The site on dUTP diphosphatase from an Acholeplasmataceae bacterium posed a problem of mixed chemistry. It was made largely of loops, with aromatic and aliphatic side chains set among acidic and basic ones, so a binder had to cover nonpolar surface without burying polar groups unpaired. All structures and binding outcomes described here were computed, and none was measured.

Target sequence: MRGFEKVSLSEYEKRRNGSEYDNIRIPERGTLYAAGYDFYLPYALEIKPKARAIVYTGVKAYMQPDEVLLITIRSSAAIKHNLRLINHVAVIDCDYYDNPDNEGHIMLALENAGAAALNLNAGFRVAQGIFVKYLISEKEKQPGKTRTGGIGSTEKTNRSD

Starting 87-residue minibinder: GRVVLRATDLRTGRSKQRTHSEYPFVLRVQKPDGNIYLVFLEQHGRGFSAAVADLRERRTYDYELKRRSDRVWSVLDREYRVSAIVQ

The starting binder faced the target mainly with its strands. Its Pro24, Val26 and Phe40 lay against target Tyr62, while Arg18 and Arg28 reached the target segment around Tyr97 and Asp98. Binder Ala53, Leu55 and Arg58 gathered around target Pro65. Each step introduced one or two substitutions into the best design so far and was compared with it.

The first step, Arg56Lys/Arg58Val, was predicted to be severely damaging. Binder Arg56, in a loop, had rested against target Gln142. Arg58, on strand 6, had packed against target Pro65, Asp66, Tyr134 and Ile136, with hydrogen bonds to the Pro65 backbone and to both the backbone and side chain of Tyr134. The variant had no reliable binding pose. Lysine kept the charge at 56, whereas valine lacked arginine's reach and hydrogen-bond donors, making position 58 the likelier cause, although the pair was not separated.

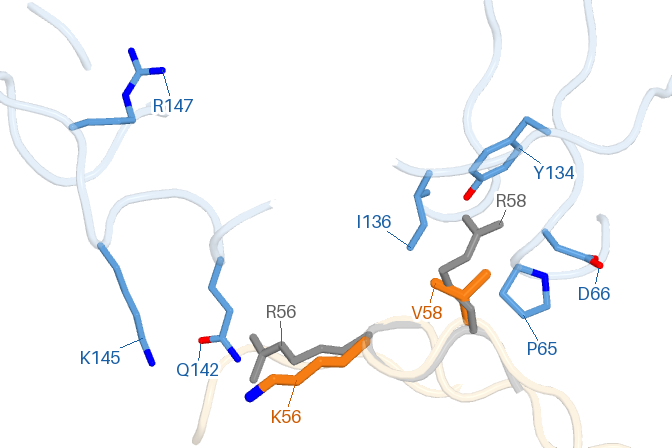
Arg56Lys/Arg58Val near target Pro65, Asp66, Tyr134, Ile136 and Gln142, with old side chains gray, new ones orange and target residues blue. These views use one predicted model apiece and draw its polar contacts as dashes; a bond that most other predictions lack is treated as absent in the text.

With His20Phe, on strand 2, the binder was predicted to bind more tightly. Neither histidine nor phenylalanine made a persistent contact with the target, so the contacts did not explain the gain. Phe20 was carried forward.

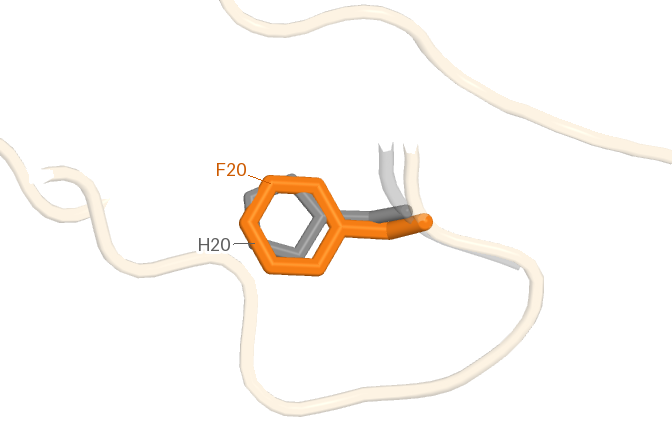
His20Phe, with no target residue close enough to be drawn.

Arg28Thr/Ile36Thr was predicted to weaken binding greatly. From strand 3, binder Arg28 had hydrogen-bonded to the backbone of target Asp95, Tyr97 and Arg147 and packed against Asp98 and Asn99. Ile36, on strand 4, had touched target Thr146. No dependable pose remained. Threonine was probably too short to bridge those backbone groups from position 28, but reduced packing at 36 may also have contributed.

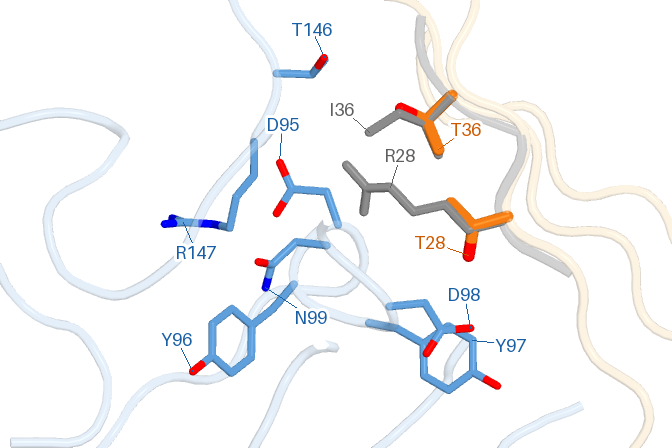
Arg28Thr/Ile36Thr laid onto the earlier design's pose, near target Asp95, Tyr97, Asp98, Asn99, Thr146 and Arg147.

Arg58Trp/Arg59Tyr, on strand 6, was predicted to be highly damaging. Binder Arg59 had only grazed target Pro65, while Arg58 had held the hydrogen bonds to Pro65 and Tyr134. The variant could not be placed on the target with confidence. Two aromatic rings offered ample surface but removed two positive charges, and a rigid indole was unlikely to reproduce the bonds of a guanidinium group.

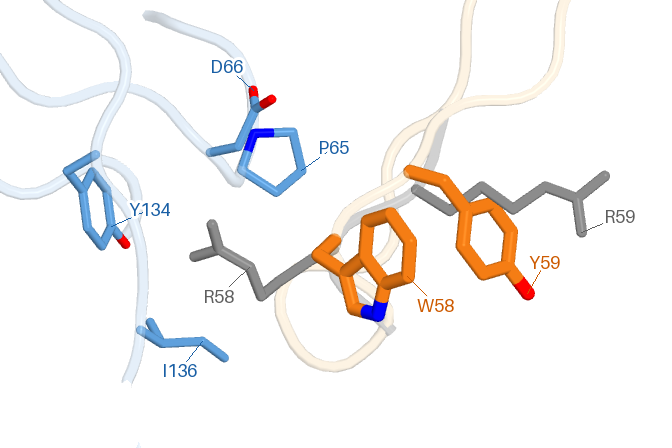
Arg58Trp/Arg59Tyr laid onto the earlier design's pose, beside target Pro65, Asp66, Tyr134 and Ile136.

The Pro24Asn/Glu42Trp variant was predicted to bind more weakly. Binder Pro24, in a loop, had packed against target Glu5 and Tyr62, whereas asparagine merely brushed Glu5 and Lys60. On strand 4, Trp42 lay against target Met1 as the glutamate had, finding no new partner. The loss of proline's nonpolar contact with the tyrosine was a plausible cause, though the tryptophan could not be excluded.

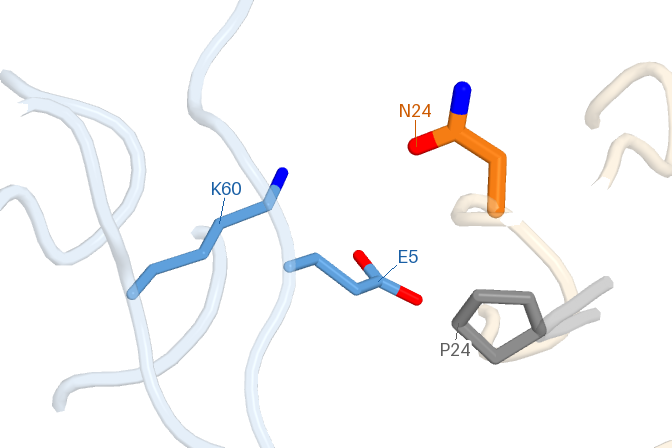
Pro24Asn near target Glu5 and Lys60, with the old binder laid onto the new pose.

For Ile36His/Leu55Lys, the prediction was much weaker binding. Binder residue 36 moved from target Thr146 to Asp95. Leu55 had packed against target Cys94 and Asp95, and the lysine kept the Cys94 contact while forming a salt bridge with Asp95. Elsewhere, binder Leu38 gained contact with target Tyr97 and Arg56 with Gln142, but Arg58 lost both its packing and its hydrogen bond with Pro65. The new salt bridge apparently did not compensate for the rearrangement, perhaps because pairing charges carries a cost in lost hydration.

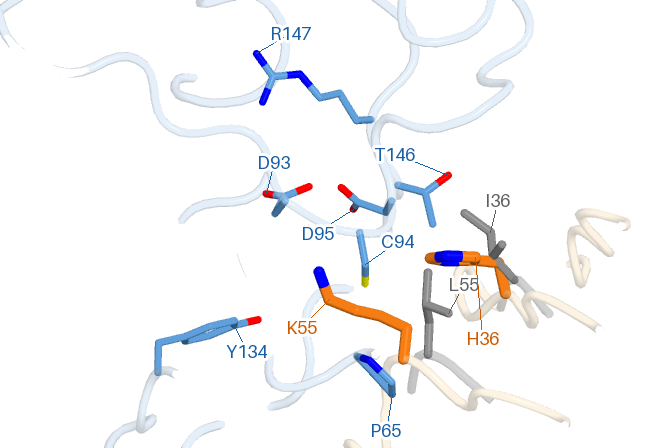
Ile36His/Leu55Lys near target Pro65, Cys94, Asp95 and Thr146.

Arg58Gln alone was predicted to be severely damaging. The arginine's network with target Pro65, Asp66, Tyr134 and Ile136 gave way to a model with no trustworthy pose. This step isolated position 58. Glutamine can donate hydrogen bonds but is shorter and neutral, which suggested that the site needed arginine's length, its charge near Asp66, or both.

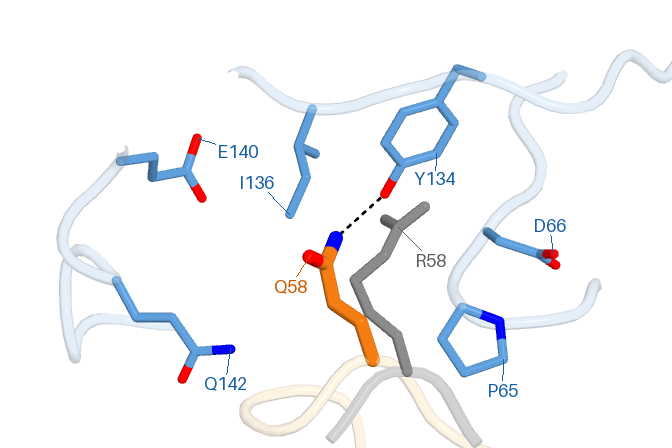
Arg58Gln beside target Pro65, Asp66, Tyr134 and Ile136.

Arg28His/Ile36Asn was predicted to bind far more weakly, and its placement on the target was uncertain. The substitutions removed the binder arginine that had bonded to the backbone of target Asp95, Tyr97 and Arg147, together with the isoleucine against Thr146. As with the threonine pair, shorter polar residues seemed poor replacements, and the two positions again could not be judged separately.

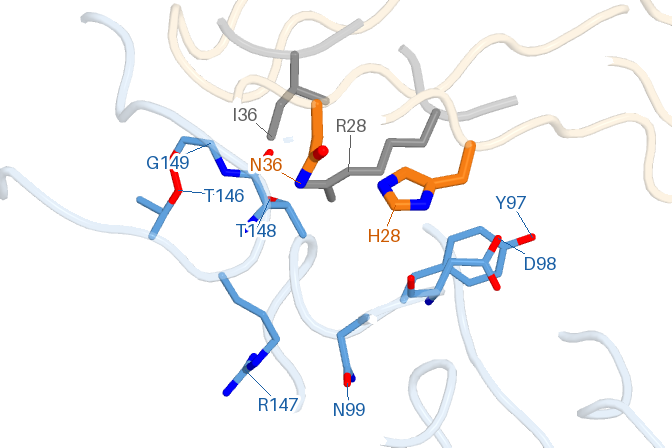
Arg28His/Ile36Asn near target Tyr97, Asp98, Asn99, Thr146 and Arg147.

Phe40Tyr/Leu55Gly caused a large predicted loss of binding. Binder Phe40, on strand 4, had packed against target Met1 and Tyr62, and Leu55 against Cys94 and Asp95. No convincing pose was found for the variant. Tyrosine may have pushed a hydroxyl into a nonpolar contact, while glycine removed the leucine side chain and may have loosened its loop. Either could have been responsible.

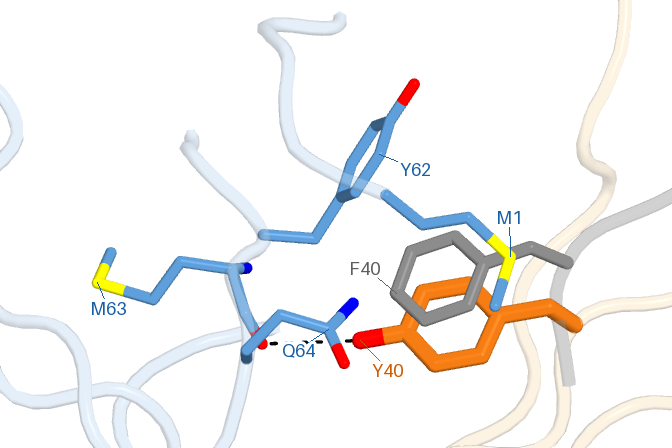
Phe40Tyr near target Met1, Tyr62, Met63 and Gln64.

Leu38Phe, on strand 4, was predicted to be tolerated, with essentially no change in binding. The binder's leucine had made only glancing contact with target Met63, Cys94 and Tyr97, and the larger ring packed against Asp95 and Tyr97. There was evidently room for an aromatic group, but the added contact brought no clear benefit, and the substitution was not kept at this step.

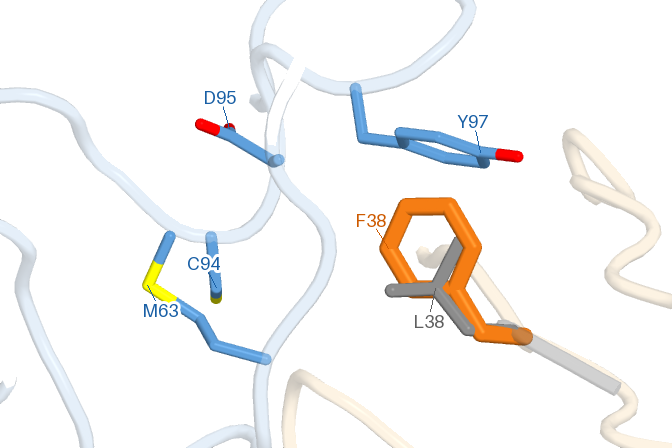
Leu38Phe among target Met63, Cys94, Asp95 and Tyr97.

Phe25Arg/Leu38Phe was predicted to be advantageous. Binder Phe38 again packed against target Asp95 and Tyr97, while position 25, on strand 3, had no lasting target contact as either residue. The pose shifted, and binder Arg58 no longer packed against target Pro65. Since Leu38Phe alone had been neutral, the gain appeared to depend on Arg25, by itself or together with Phe38, although the contacts did not show how. Both substitutions were carried forward.

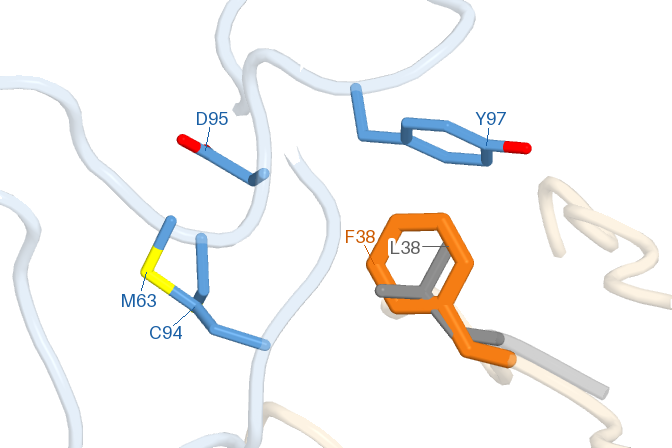
The Leu38Phe substitution of Phe25Arg/Leu38Phe, with target Met63, Cys94, Asp95 and Tyr97.

With Leu55Lys/Arg58Ala, predicted binding fell sharply. In the best design so far, binder Leu55 covered target Pro65, Cys94 and Asp95, while Arg58 packed against Asp66, Tyr134 and Ile136 and hydrogen-bonded to Tyr134. The variant yielded no reliable pose. Alanine could supply none of those hydrogen bonds, and lysine put a charge beside nonpolar groups, so both changes may have contributed.

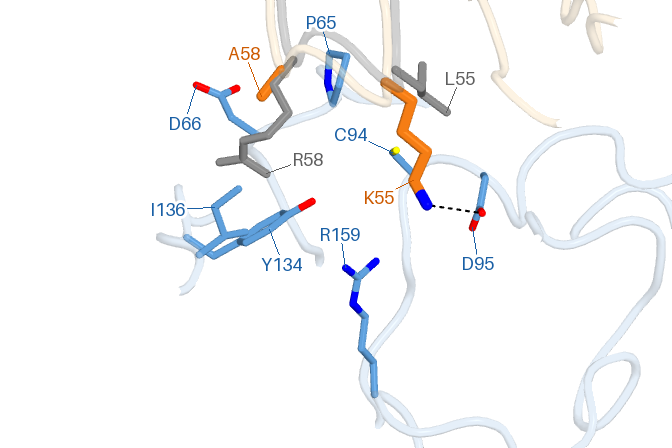
Leu55Lys/Arg58Ala near target Pro65, Asp66, Cys94, Asp95, Tyr134 and Ile136.

The Arg18Lys/Val26Ile variant was predicted to bind more tightly. On strand 2, binder Arg18 had formed salt bridges with target Glu5 and Asp98 and a hydrogen bond with Tyr97. Lysine kept only the Asp98 bridge and remained close to the like charge of target Lys60. On strand 3, Ile26 packed against target Tyr62 and Tyr97 as valine had. Its extra carbon may have filled the space by these rings better, but neither substitution was tested alone. Both were carried forward.

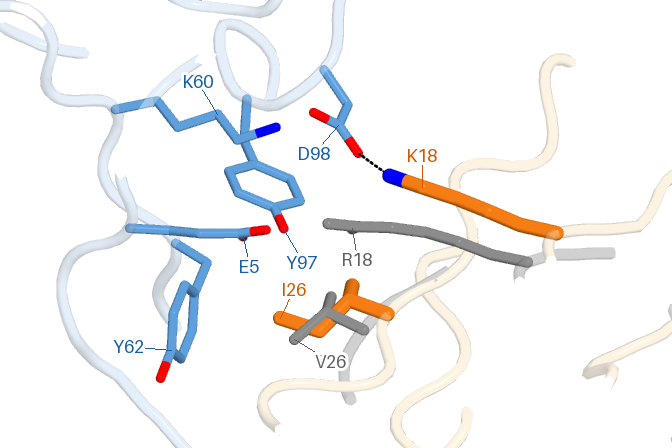
Arg18Lys/Val26Ile with target Glu5, Lys60, Tyr62, Tyr97 and Asp98.

Phe40Leu was predicted to be strongly damaging. The binder's phenyl ring had lain against target Met1 and Tyr62, and with leucine no credible pose emerged. This single substitution indicated that hydrophobicity alone was insufficient, and that the size or flat face of the ring probably mattered. The earlier result with tyrosine, though confounded by Leu55Gly, left open whether any other ring would serve.

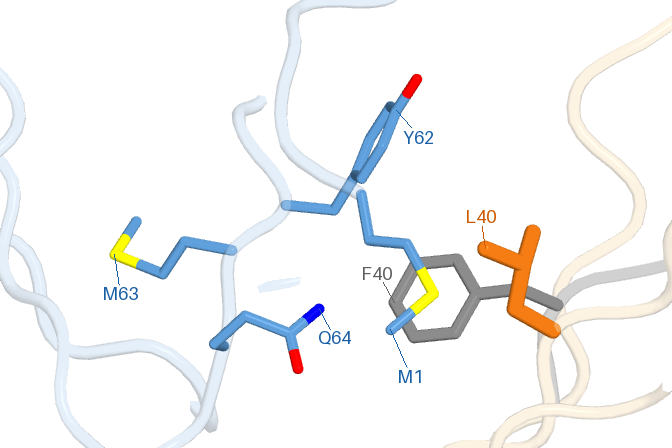
Phe40Leu beside target Met1, Tyr62, Met63 and Gln64.

Asp33Gln/Arg58Tyr was predicted to bind much more weakly. Binder residue 33, in a loop, only skimmed target Gly144 before and after. In a shifted pose, Tyr58 packed against target Pro65, Tyr134 and Ile136 but lacked the arginine's Asp66 contact and its hydrogen bonds to Tyr134. Together with the glutamine result, this suggested that neither packing nor a neutral polar group could replace arginine at 58.

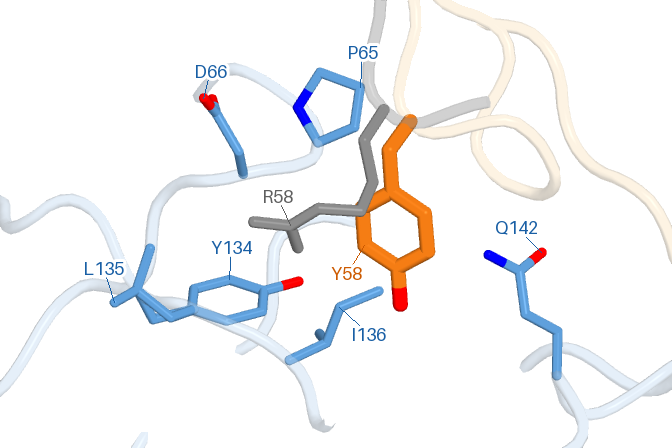
Arg58Tyr among target Pro65, Asp66, Tyr134 and Ile136.

Pro24Gly/Ile26Glu was predicted to be severely damaging, leaving no well-defined pose. Binder Pro24 had packed against target Glu5 and Tyr62, and Ile26 against Tyr62 and Tyr97. Glycine removed the proline ring and added flexibility, while glutamate placed a carboxylate against two aromatic residues on an already acidic surface. Both probably eroded the same nonpolar patch, in unknown proportions.

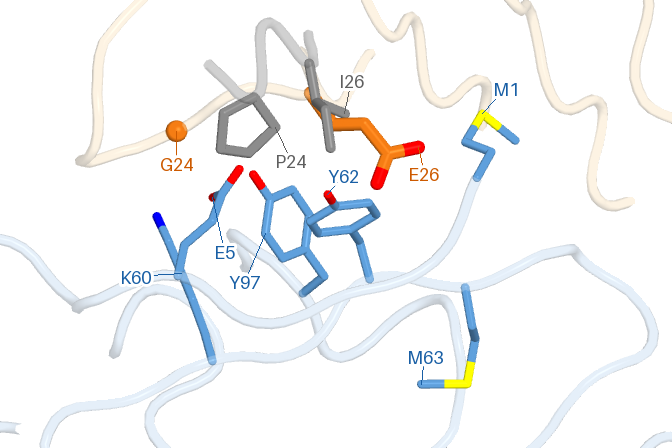
Pro24Gly/Ile26Glu near target Glu5, Lys60, Tyr62 and Tyr97.

The best design overall carried Arg18Lys/His20Phe/Phe25Arg/Val26Ile/Leu38Phe. It was predicted to bind far more tightly than the starting binder, and its interface was modelled with confidence.

Final sequence: GRVVLRATDLRTGRSKQKTFSEYPRILRVQKPDGNIYFVFLEQHGRGFSAAVADLRERRTYDYELKRRSDRVWSVLDREYRVSAIVQ

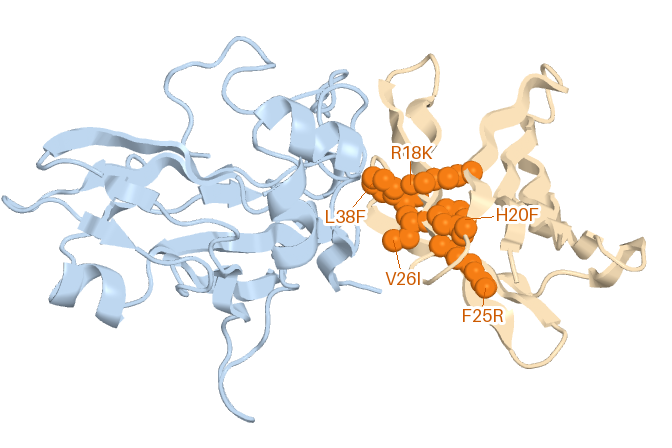
The final complex, with the target pale blue, the binder pale orange and side chains that differ from the start shown as orange spheres.

The predictions favored a binder that combined nonpolar packing around target Tyr62 and Tyr97 with long hydrogen-bonding side chains. The clearest requirements, each supported by a single substitution, were arginine at binder position 58, against target Asp66, Tyr134 and Ile136, and phenylalanine at 40, against Met1 and Tyr62. Paired substitutions also supported arginine at 28 for the backbone of target Asp95, Tyr97 and Arg147, proline at 24 and a branched aliphatic residue at 26 for the tyrosines, isoleucine at 36 for Thr146, and leucine at 55 for Pro65 and Cys94. Lysine sufficed at binder position 18 to pair with target Asp98, and position 38 accepted leucine or phenylalanine. Phe20 and Arg25 were favored without steady target contact. The changes to avoid, according to these predictions, were shorter or aromatic replacements for Arg58, shorter ones for Arg28, loss of the Phe40 ring, and polar, charged or glycine residues at the nonpolar positions 24, 26, 36 and 55, even where a new salt bridge could form.